# Reading a minibinder interface on a Limosilactobacillus STAS-like domain

The starting design is a 71-residue helical minibinder that lays its second and third helices against a STAS-like domain-containing protein from Limosilactobacillus. All the structures and outcomes here come from computer prediction, and none from experiment.

Target sequence: MKKIIVKDLIKSDSATSPEKAEPLYNALVESVNNEEKVSVDFSNLVTITTAFFNSSIGKLYSTYSADTLNKFIKLDGKTLTTLQFDKLKLVMQNAKSKLSENDIQEEID

Starting binder: MTKEELREYVIKEAKEYDPEIYEKNRKEFEDIINDVLANYPEIDLEAAIQMILSELGEVKEAAKKELEAAQ

Predicted structure:
């Protein structure tokens, strides 16, 4: 299984902006499109913002189903602090909720 | 309160706390604010403010650490 070390990928211990998230997002898109399983390691990050998580992880839900993402992407929660893990949970819950709202809007049309 | 009024409020609070750090990292701070406002439209006002100010504080601490390391 391929392993992405986020600190090494973004060359910073501050995962703080959508711009910094772009290399991670692109790497995950490539892995999913190639049907390659990948593990994401968040070790040694000083800070991770919800903006970073939204632009790297949350954004994937606009293109792929949750089932597809779960099949190929393992987010290594053991490498996250409690605060960082809670941020990731919020981002993923919100991204999934938007998919449900889109279904409702299509039904009303 | 509108999203723009909220944005102006949190920018004002962040600038008052540490204007030099804010200006040096302005794009990063504004990206975080805009991301919260775009991605959490149903979050209540107090929760949105706390989330933004908390994350701006984290970025400030990271920026201070980089400055100290650079000497």
């Amino acid at each position: 299984m391929k392993k992405i070390i986020v600190k090494d990928l973004i060359k910073s211990d501050s995962a703080t902006s959508p711009e910094k998230a772009e290399p991670l997002y692109n790497a995950l898109v490539e892995s999913v499109n190639n049907e390659e399983k990948v593990s994401v390691d968040f070790s040694n990050l000083v800070t991770i913002t919800t903006a970073f998580f939204n632009s790297s992880i949350g954004k994937l839900y606009s293109t792929y189903s949750a089932d597809t993402l779960n099949k190929f992407i393992k987010l290594d929660g053991k490498t996250l602090t409690t605060l960082q893990f809670d941020k990731l949970k919020l981002v993923m819950q919100n991204a999934k909720s938007k998919l449900s709202e889109n279904d409702i809007q299509e039904e009303i049309d | 309160m509108t999203k723009e009024e909220l944005r102006e409020y949190v920018i004002k609070e962040a600038k008052e706390y540490d204007p030099e750090i804010y200006e040096k990292n302005r794009k990063e701070f504004e990206d975080i604010i805009n991301d919260v406002l775009a991605n959490y439209p149903e979050i209540d006002l107090e929760a949105a403010i706390q989330m933004i100010l908390s994350e701006l504080g984290e970025v400030k601490e990271a920026a201070k650490k980089e400055l100290e390391a650079a000497q």

On binder helix 2, Lys27 and Glu28 form salt bridges with target Glu19 and Lys20, and Glu28 also hydrogen bonds to target Thr16. Binder Asp31 rests on target Pro18, while Asp35, Asn39 and the loop residue Tyr40 gather around target Asn54, the latter two also reaching target Asn94.

On binder helix 3, Glu55 hydrogen bonds to the side chain and backbone of target Thr50, and Glu58 to target Thr47. Both glutamates pair with target Lys87.

Each candidate carries substitutions in the binder and is compared with the parent, meaning the best design up to that point.

## Candidate 1

With Ile32 to Tyr, Ala38 to Asp, Glu55 to Asp and Ala62 to Leu, predicted affinity falls sharply. The variant has no reliable placement on the target, so its contacts cannot be read. In the parent, Ile32 only grazes target Thr16, Thr49 and Ala51, but a tyrosine ring may need more room than that gap offers. Any of the four substitutions could be responsible, and none is kept.

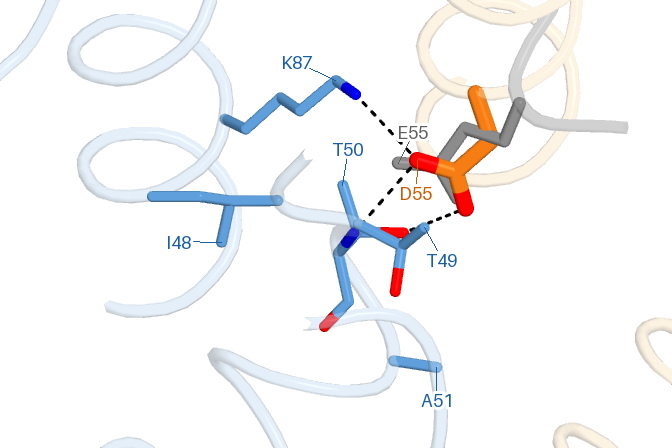
Binder Glu55 to Asp near target Thr49, Thr50, Ala51 and Lys87, with the old side chain gray, the new one orange and target residues blue. Each close-up shows one of several predicted models, with close polar atoms joined by dashes; the text follows the consensus of the predictions, so the two can differ.

## Candidate 2

The variant with Glu28 to Gln, Tyr40 to Gly, Glu55 to Arg and Val59 to Leu, set against the parent, is a far weaker predicted binder. The model cannot settle on a complex. Arg55 would put a positive charge where the parent pairs with target Lys87, Gln28 cannot form the salt bridge to target Lys20, and Gly40 has no side chain to lay on target Leu90 and Asn94. These losses may add up.

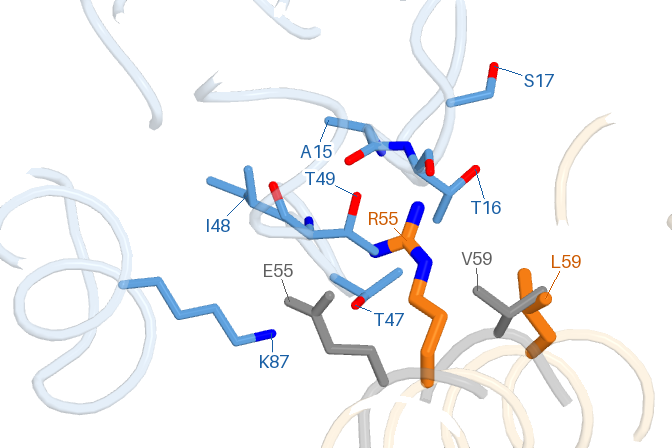
Binder Glu55 to Arg and Val59 to Leu, overlaid on the parent's pose near target Thr16, Thr49 and Lys87.

## Candidate 3

Asn39 to Tyr plus Val59 to Tyr versus the parent: much weaker in the prediction, with no trustworthy pose. Binder Asn39 lies against target Asn54, and Val59 against target Thr16. Both are compact side chains already touching the target, so large rings could plausibly hold the surfaces apart.

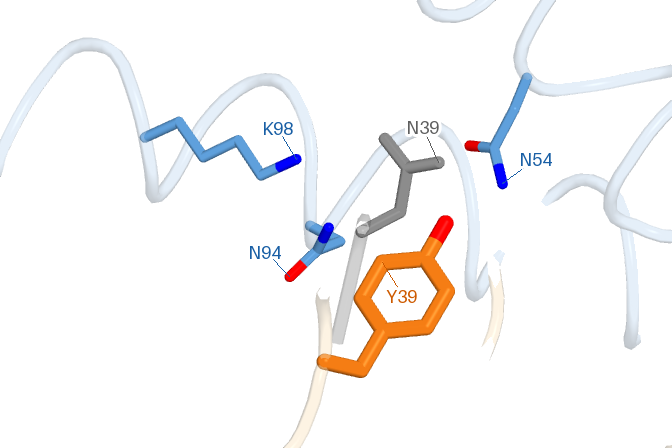
Binder Asn39 to Tyr, overlaid on the parent's pose beside target Asn54, Asn94 and Lys98.

## Candidate 4

The variant with Asp35 to Asn, Met51 to Leu, Glu55 to Asp and Ala62 to Val is expected to gain affinity, and it becomes the parent.

Binder Asn35 keeps the hydrogen bond to target Asn54, adds one to target Ser55 and now packs on target Pro18. An amide can donate as well as accept hydrogen bonds, which may suit this neutral polar patch. The shorter Asp55 retains the bonds to target Thr50 and the salt bridge to target Lys87, and adds a bond to the backbone of target Ala51. Leu51 and Val62 turn glancing contacts into packing on target Thr50 and Thr47, respectively.

Elsewhere, binder Ile32 settles on target Ala51 and Ser54 bonds to target Lys87, while Tyr40 leaves target Leu90 and Glu28 stops packing on target Thr16. The credit belongs to the set, though Asp55 alone evidently cannot explain candidate 1.

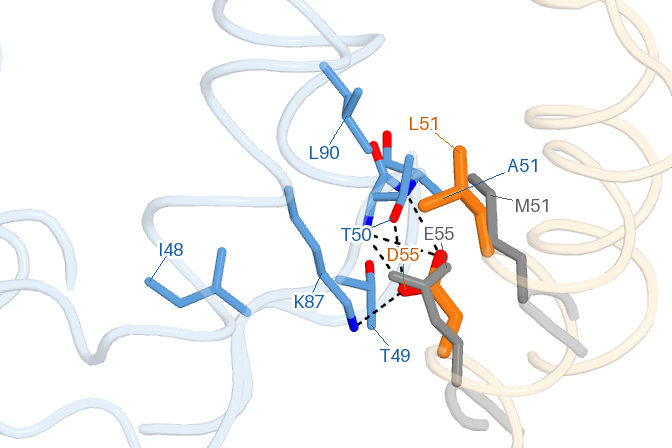
Binder Glu55 to Asp and Met51 to Leu, with target Thr49, Thr50, Ala51, Lys87 and Leu90.

## Candidate 5

Introduce Glu28 to Gln, Tyr40 to Ser, Asp55 to Thr and Val62 to Asn, and what you get is a steep decline in predicted binding. No dependable complex emerges. Thr55 lacks the charge that pairs with target Lys87, while Ser40 and Asn62 look poorly suited to replace the packing on target Asn94 and Thr47.

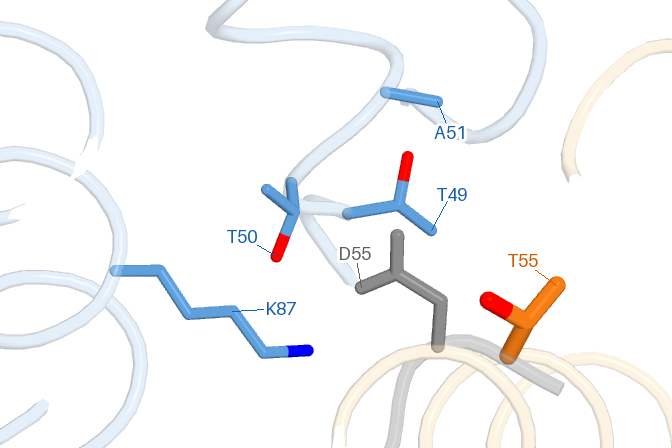
Binder Asp55 to Thr, overlaid on the parent's pose near target Thr50, Ala51 and Lys87.

## Candidate 6

With Ile32 to Tyr, Asn35 to Leu, Asn39 to Gln and Ser54 to Glu, computed affinity drops a long way, and the binder's position becomes uncertain. Leucine's side chain cannot make the hydrogen bonds that Asn35 offers to target Asn54 and Ser55. Tyr32 could also crowd target Ala51, where the parent's isoleucine now packs.

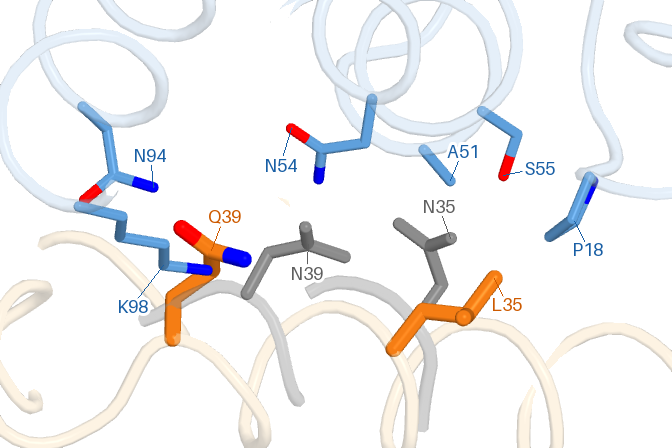
Binder Asn35 to Leu and Asn39 to Gln, overlaid on the parent's pose near target Pro18, Asn54, Ser55 and Asn94.

## Candidate 7

The variant with Tyr40 to Leu, Pro41 to Lys, Leu51 to Trp and Asp55 to Ser is modelled as a much weaker binder than the parent. It finds no convincing pose. Binder Leu51 and Asp55 both contact target Thr50, so that spot faces a much bulkier neighbor just as it loses its carboxylate partner. Lys41 might also be repelled by nearby target Lys98.

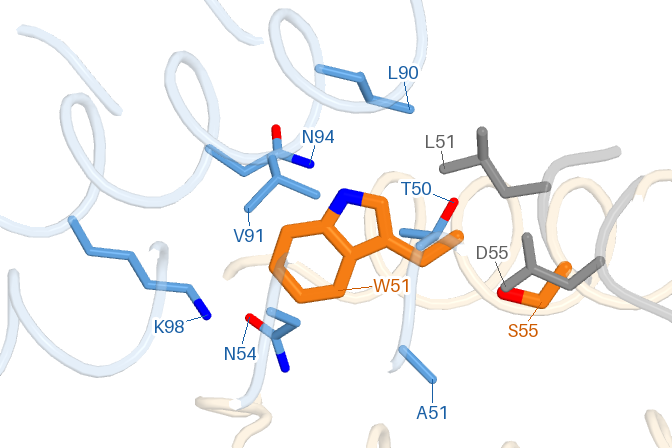
Binder Asp55 to Ser and Leu51 to Trp, with target Thr50, Ala51, Asn54 and Leu90.

## Candidate 8

Ser54 to Glu plus Asp55 to His versus the parent: far weaker by prediction, and not reliably docked. Histidine is bulkier than aspartate and mostly neutral, so it is unlikely to reproduce the backbone bonds to target Thr50 and Ala51 along with the salt bridge to target Lys87. If so, placing an acid next door at binder position 54 does not compensate.

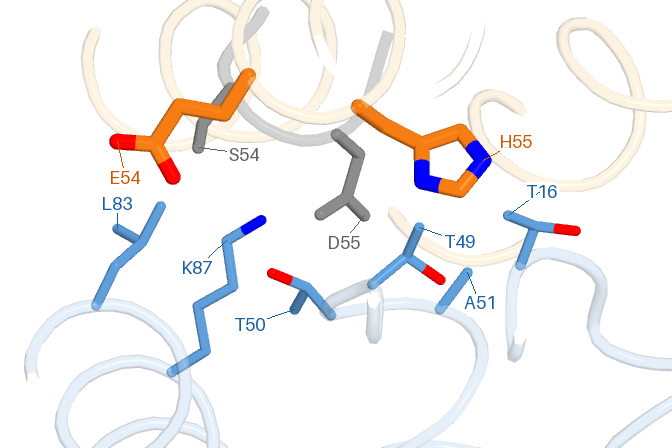
Binder Asp55 to His and Ser54 to Glu, overlaid on the parent's pose near target Thr50, Ala51, Leu83 and Lys87.

## Candidate 9

The variant with Glu28 to Tyr and Ile43 to Asn is predicted to lose much of its affinity, leaving no credible pose. Binder Glu28 hydrogen bonds to target Thr16 and packs on target Ser17, an arrangement a rigid ring may not match. Ile43 has no lasting target contact, so any harm from a polar residue there would probably come through the binder's own fold.

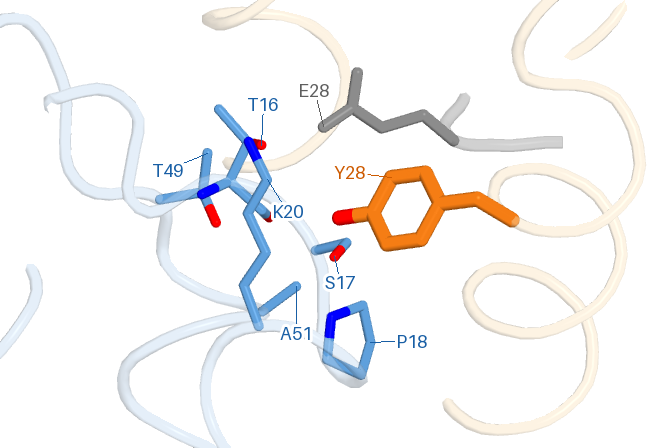
Binder Glu28 to Tyr, overlaid on the parent's pose near target Thr16, Ser17 and Lys20.

## Candidate 10

Introduce Asp31 to Tyr, Ile43 to Asn, Leu51 to Phe and Asp55 to Ser, and modelled binding declines heavily. The placement is too uncertain to interpret. As in candidate 7, an aromatic residue beside target Thr50 comes with removal of the acid at binder position 55, so their effects cannot be separated. Tyr31 also adds bulk where the parent touches target Pro18.

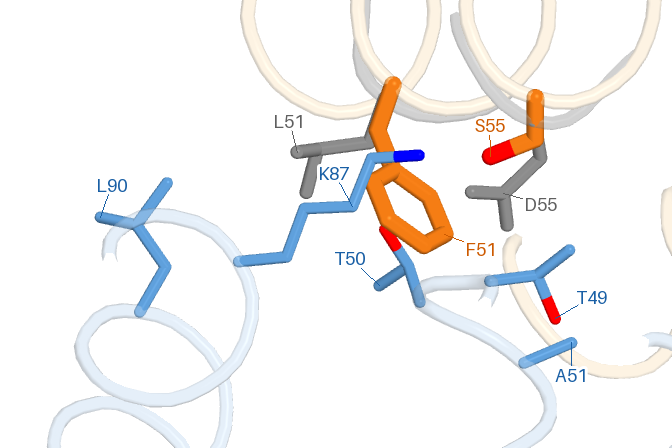
Binder Asp55 to Ser and Leu51 to Phe, overlaid on the parent's pose near target Thr50, Lys87 and Leu90.

## Candidate 11

With Glu28 to Ser and Ile32 to Tyr, expected affinity plunges, and no clear binding mode remains. Serine may be too short to reach target Thr16. Tyr32 has now appeared with three different sets of substitutions, always with a large predicted loss, which suggests limited space over target Ala51 without proving it.

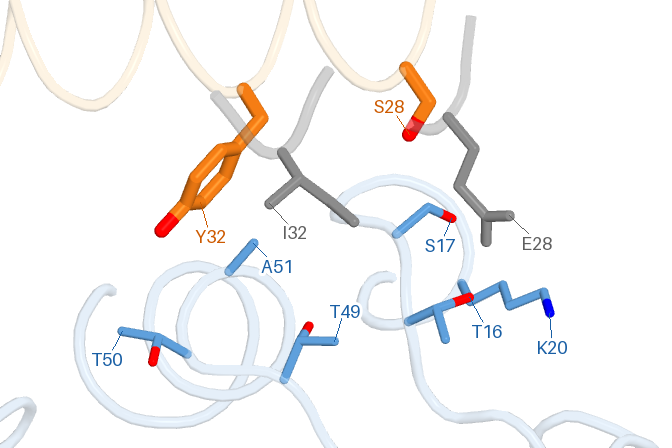
Binder Ile32 to Tyr and Glu28 to Ser, overlaid on the parent's pose near target Thr16, Ser17 and Ala51.

## Candidate 12

The variant with Glu28 to Asp, Asn35 to Tyr, Asn39 to Thr and Glu58 to Asp, set against the parent, is computed to bind far more weakly. It cannot be placed with confidence. Both acids keep their charge but lose reach, which could cost the bonds to target Thr16 and Thr47. Meanwhile, both binder asparagines around target Asn54 are replaced, one by a ring that may not fit.

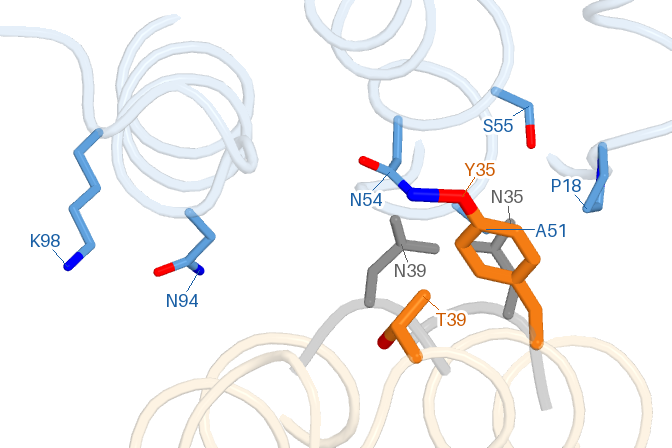
Binder Asn35 to Tyr and Asn39 to Thr, with target Pro18, Asn54, Ser55 and Asn94.

## Candidate 13

Glu28 to Pro, Asp31 to Leu, Asn39 to Asp and Val62 to Ala versus the parent: much weaker as modelled, with the docking unresolved. Proline cannot donate a backbone hydrogen bond and may distort binder helix 2, besides removing the side chain that bonds to target Thr16. Ala62 would probably give back the packing on target Thr47.

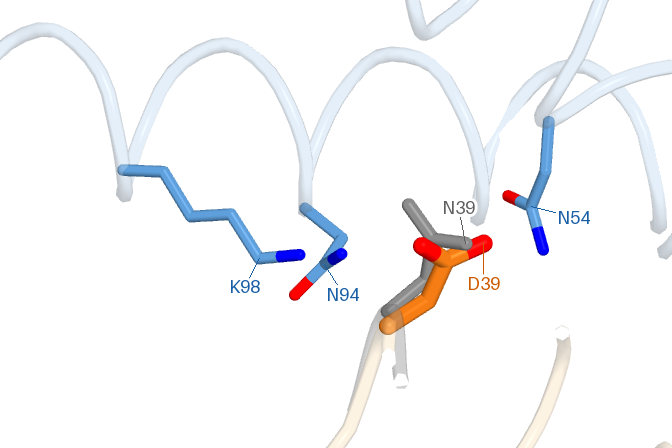
Binder Asn39 to Asp, overlaid on the parent's pose beside target Asn54, Asn94 and Lys98.

## Candidate 14

The variant with Asn39 to His and Val59 to Ile is expected to lose a great deal of affinity. Here the contacts can be read, and they change little. Binder His39 still packs on target Asn54 and keeps the backbone hydrogen bond with target Asn94, losing the one with target Lys98. Ile59 stays on target Thr16 and also reaches target Thr49. These differences do not account for so large a drop, and the parent stays.

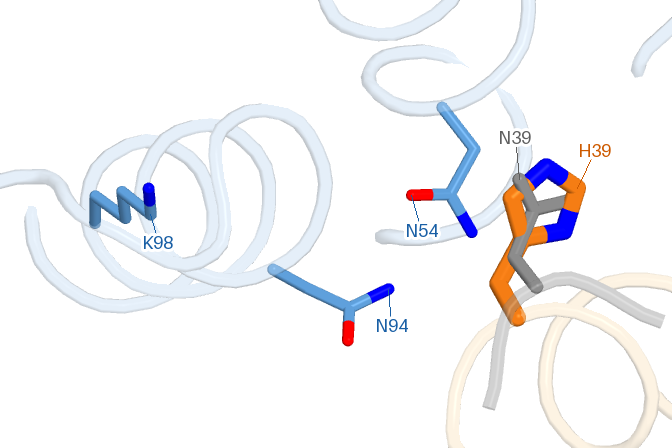
Binder Asn39 to His beside target Asn54, Asn94 and Lys98.

## Candidate 15

Introduce Tyr17 to Leu and Lys24 to Arg, and what you get is an improvement in predicted binding. Neither binder position holds a steady contact with the target, before or after, so the interface offers no explanation. An effect on how binder helices 1 and 2 sit together is conceivable. Both substitutions go into the new parent.

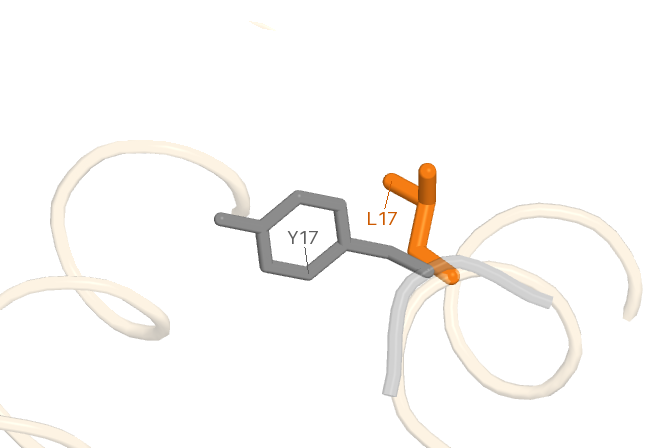
Binder Tyr17 to Leu, with no target residue close enough to show.

## Candidate 16

With Glu28 to Leu, Asn39 to Ser, Ser54 to Glu and Val59 to Leu, predicted affinity falls steeply. Binder Leu28 still packs on target Ser17 but loses the hydrogen bond to target Thr16, and neighboring Lys27 loses its salt bridge to target Glu19. Glu54 only brushes target Leu83 and Lys87, giving up the serine's hydrogen bond.

Binder Ser39 trades packing on target Asn54 for a hydrogen bond, and Leu59 remains on target Thr16. Weaker polar anchoring at the start of helix 2 is one reasonable reading.

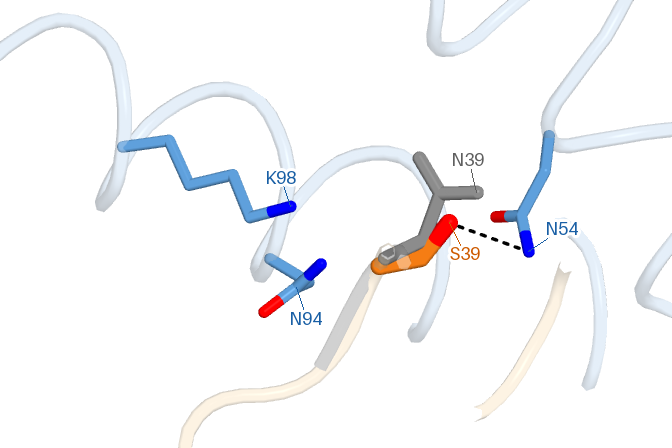
Binder Asn39 to Ser beside target Asn54, Asn94 and Lys98.

## Candidate 17

The variant with Tyr40 to Ala, Asp55 to Glu, Glu58 to Asp and Val62 to Ile is a much weaker predicted binder than the parent, and its pose shifts. Binder Asp58 loses the hydrogen bond to target Thr47 and the salt bridge to target Lys87, apparently for lack of reach. Glu55 keeps its salt bridge but misses the backbone of target Ala51. Ala40 leaves the target, and Ile62 merely skims it.

Binder Asn39 gains contacts with target Leu90 and Asn94, but Ile32 comes off target Ala51, and Asn35 off target Pro18 and Ser55. Preserving charge evidently need not preserve fit.

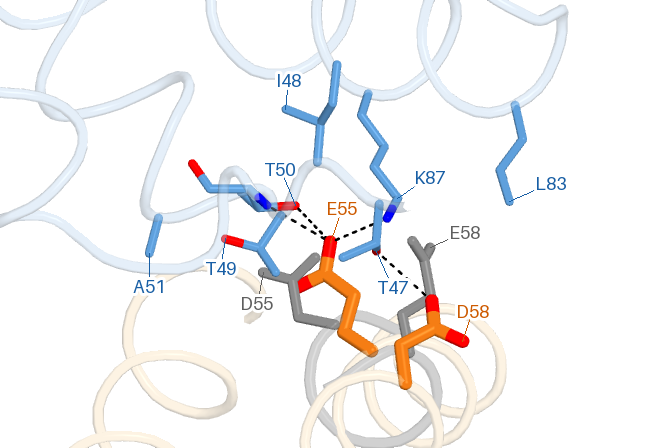
Binder Asp55 to Glu and Glu58 to Asp, with target Thr47, Thr50, Ala51 and Lys87.

## Candidate 18

Val10 to Ala, Ile49 to Lys, Ser54 to Glu and Glu66 to Arg versus the parent: stronger in the prediction, so all four are kept. Binder Glu54 packs on target Lys87 in place of the serine's hydrogen bond, without forming a salt bridge. Ala10 and Lys49 make no steady target contact.

Binder Arg66 sits near the like charge of target Lys20, Val36 stops packing on target Thr50, and Asp55 loses its bond to that threonine's side chain. The contacts therefore leave the gain unexplained. It does show that Glu54, also present in candidates 6, 8 and 16, can be tolerated.

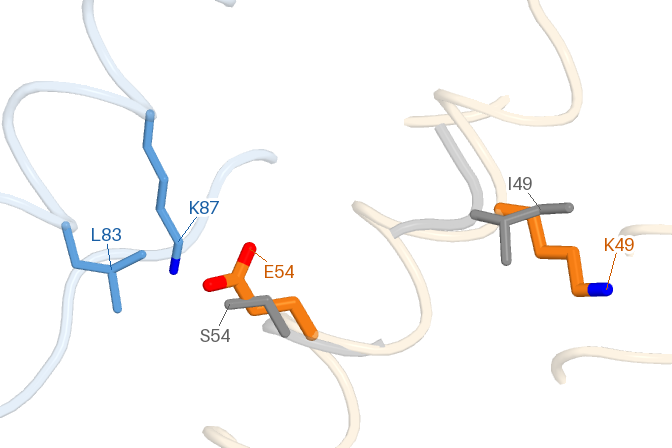
Binder Ser54 to Glu and Ile49 to Lys, with target Leu83 and Lys87.

## The resulting design

Candidate 18 is the best overall, combining its substitutions with those of candidates 4 and 15. Its modelled interface is confident, and it is predicted to bind far better than the starting design.

Final binder: MTKEELREYAIKEAKELDPEIYERNRKEFEDIINNVLANYPEIDLEAAKQLILEDLGEVKEVAKKRLEAAQ

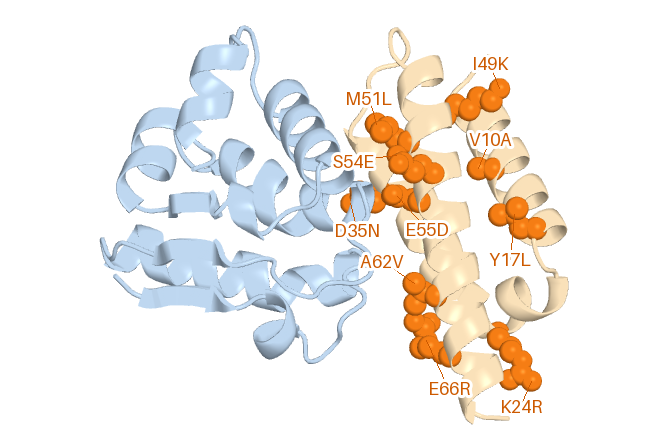
The final complex, with the target pale blue, the binder pale orange and side chains that differ from the start shown as orange spheres.

## What this target wants

The predictions favor a short acid at binder position 55, bonding to the backbone of target Thr50 and Ala51 while pairing with target Lys87. Position 58 appears to need glutamate's length to reach target Thr47 and Lys87. On helix 2, they favor Asn35 and Asn39 around target Asn54, Glu28 bonding to target Thr16, and Lys27 opposite target Glu19.

Around these polar anchors, the preferred packing is mostly modest and aliphatic: binder Ile32 and Val36 on target Ala51, Leu51 on target Thr50, Val59 on target Thr16 and Val62 on target Thr47. Binder Asp31 covers target Pro18, and Tyr40 covers target Asn94.

The predictions argue against new aromatic rings along the binding face, removing the acid at binder position 55, shortening Glu58, and replacing Glu28, Asn39 or Tyr40. Because every substitution was tested alongside others, these are patterns across combinations, and no single residue's contribution is established.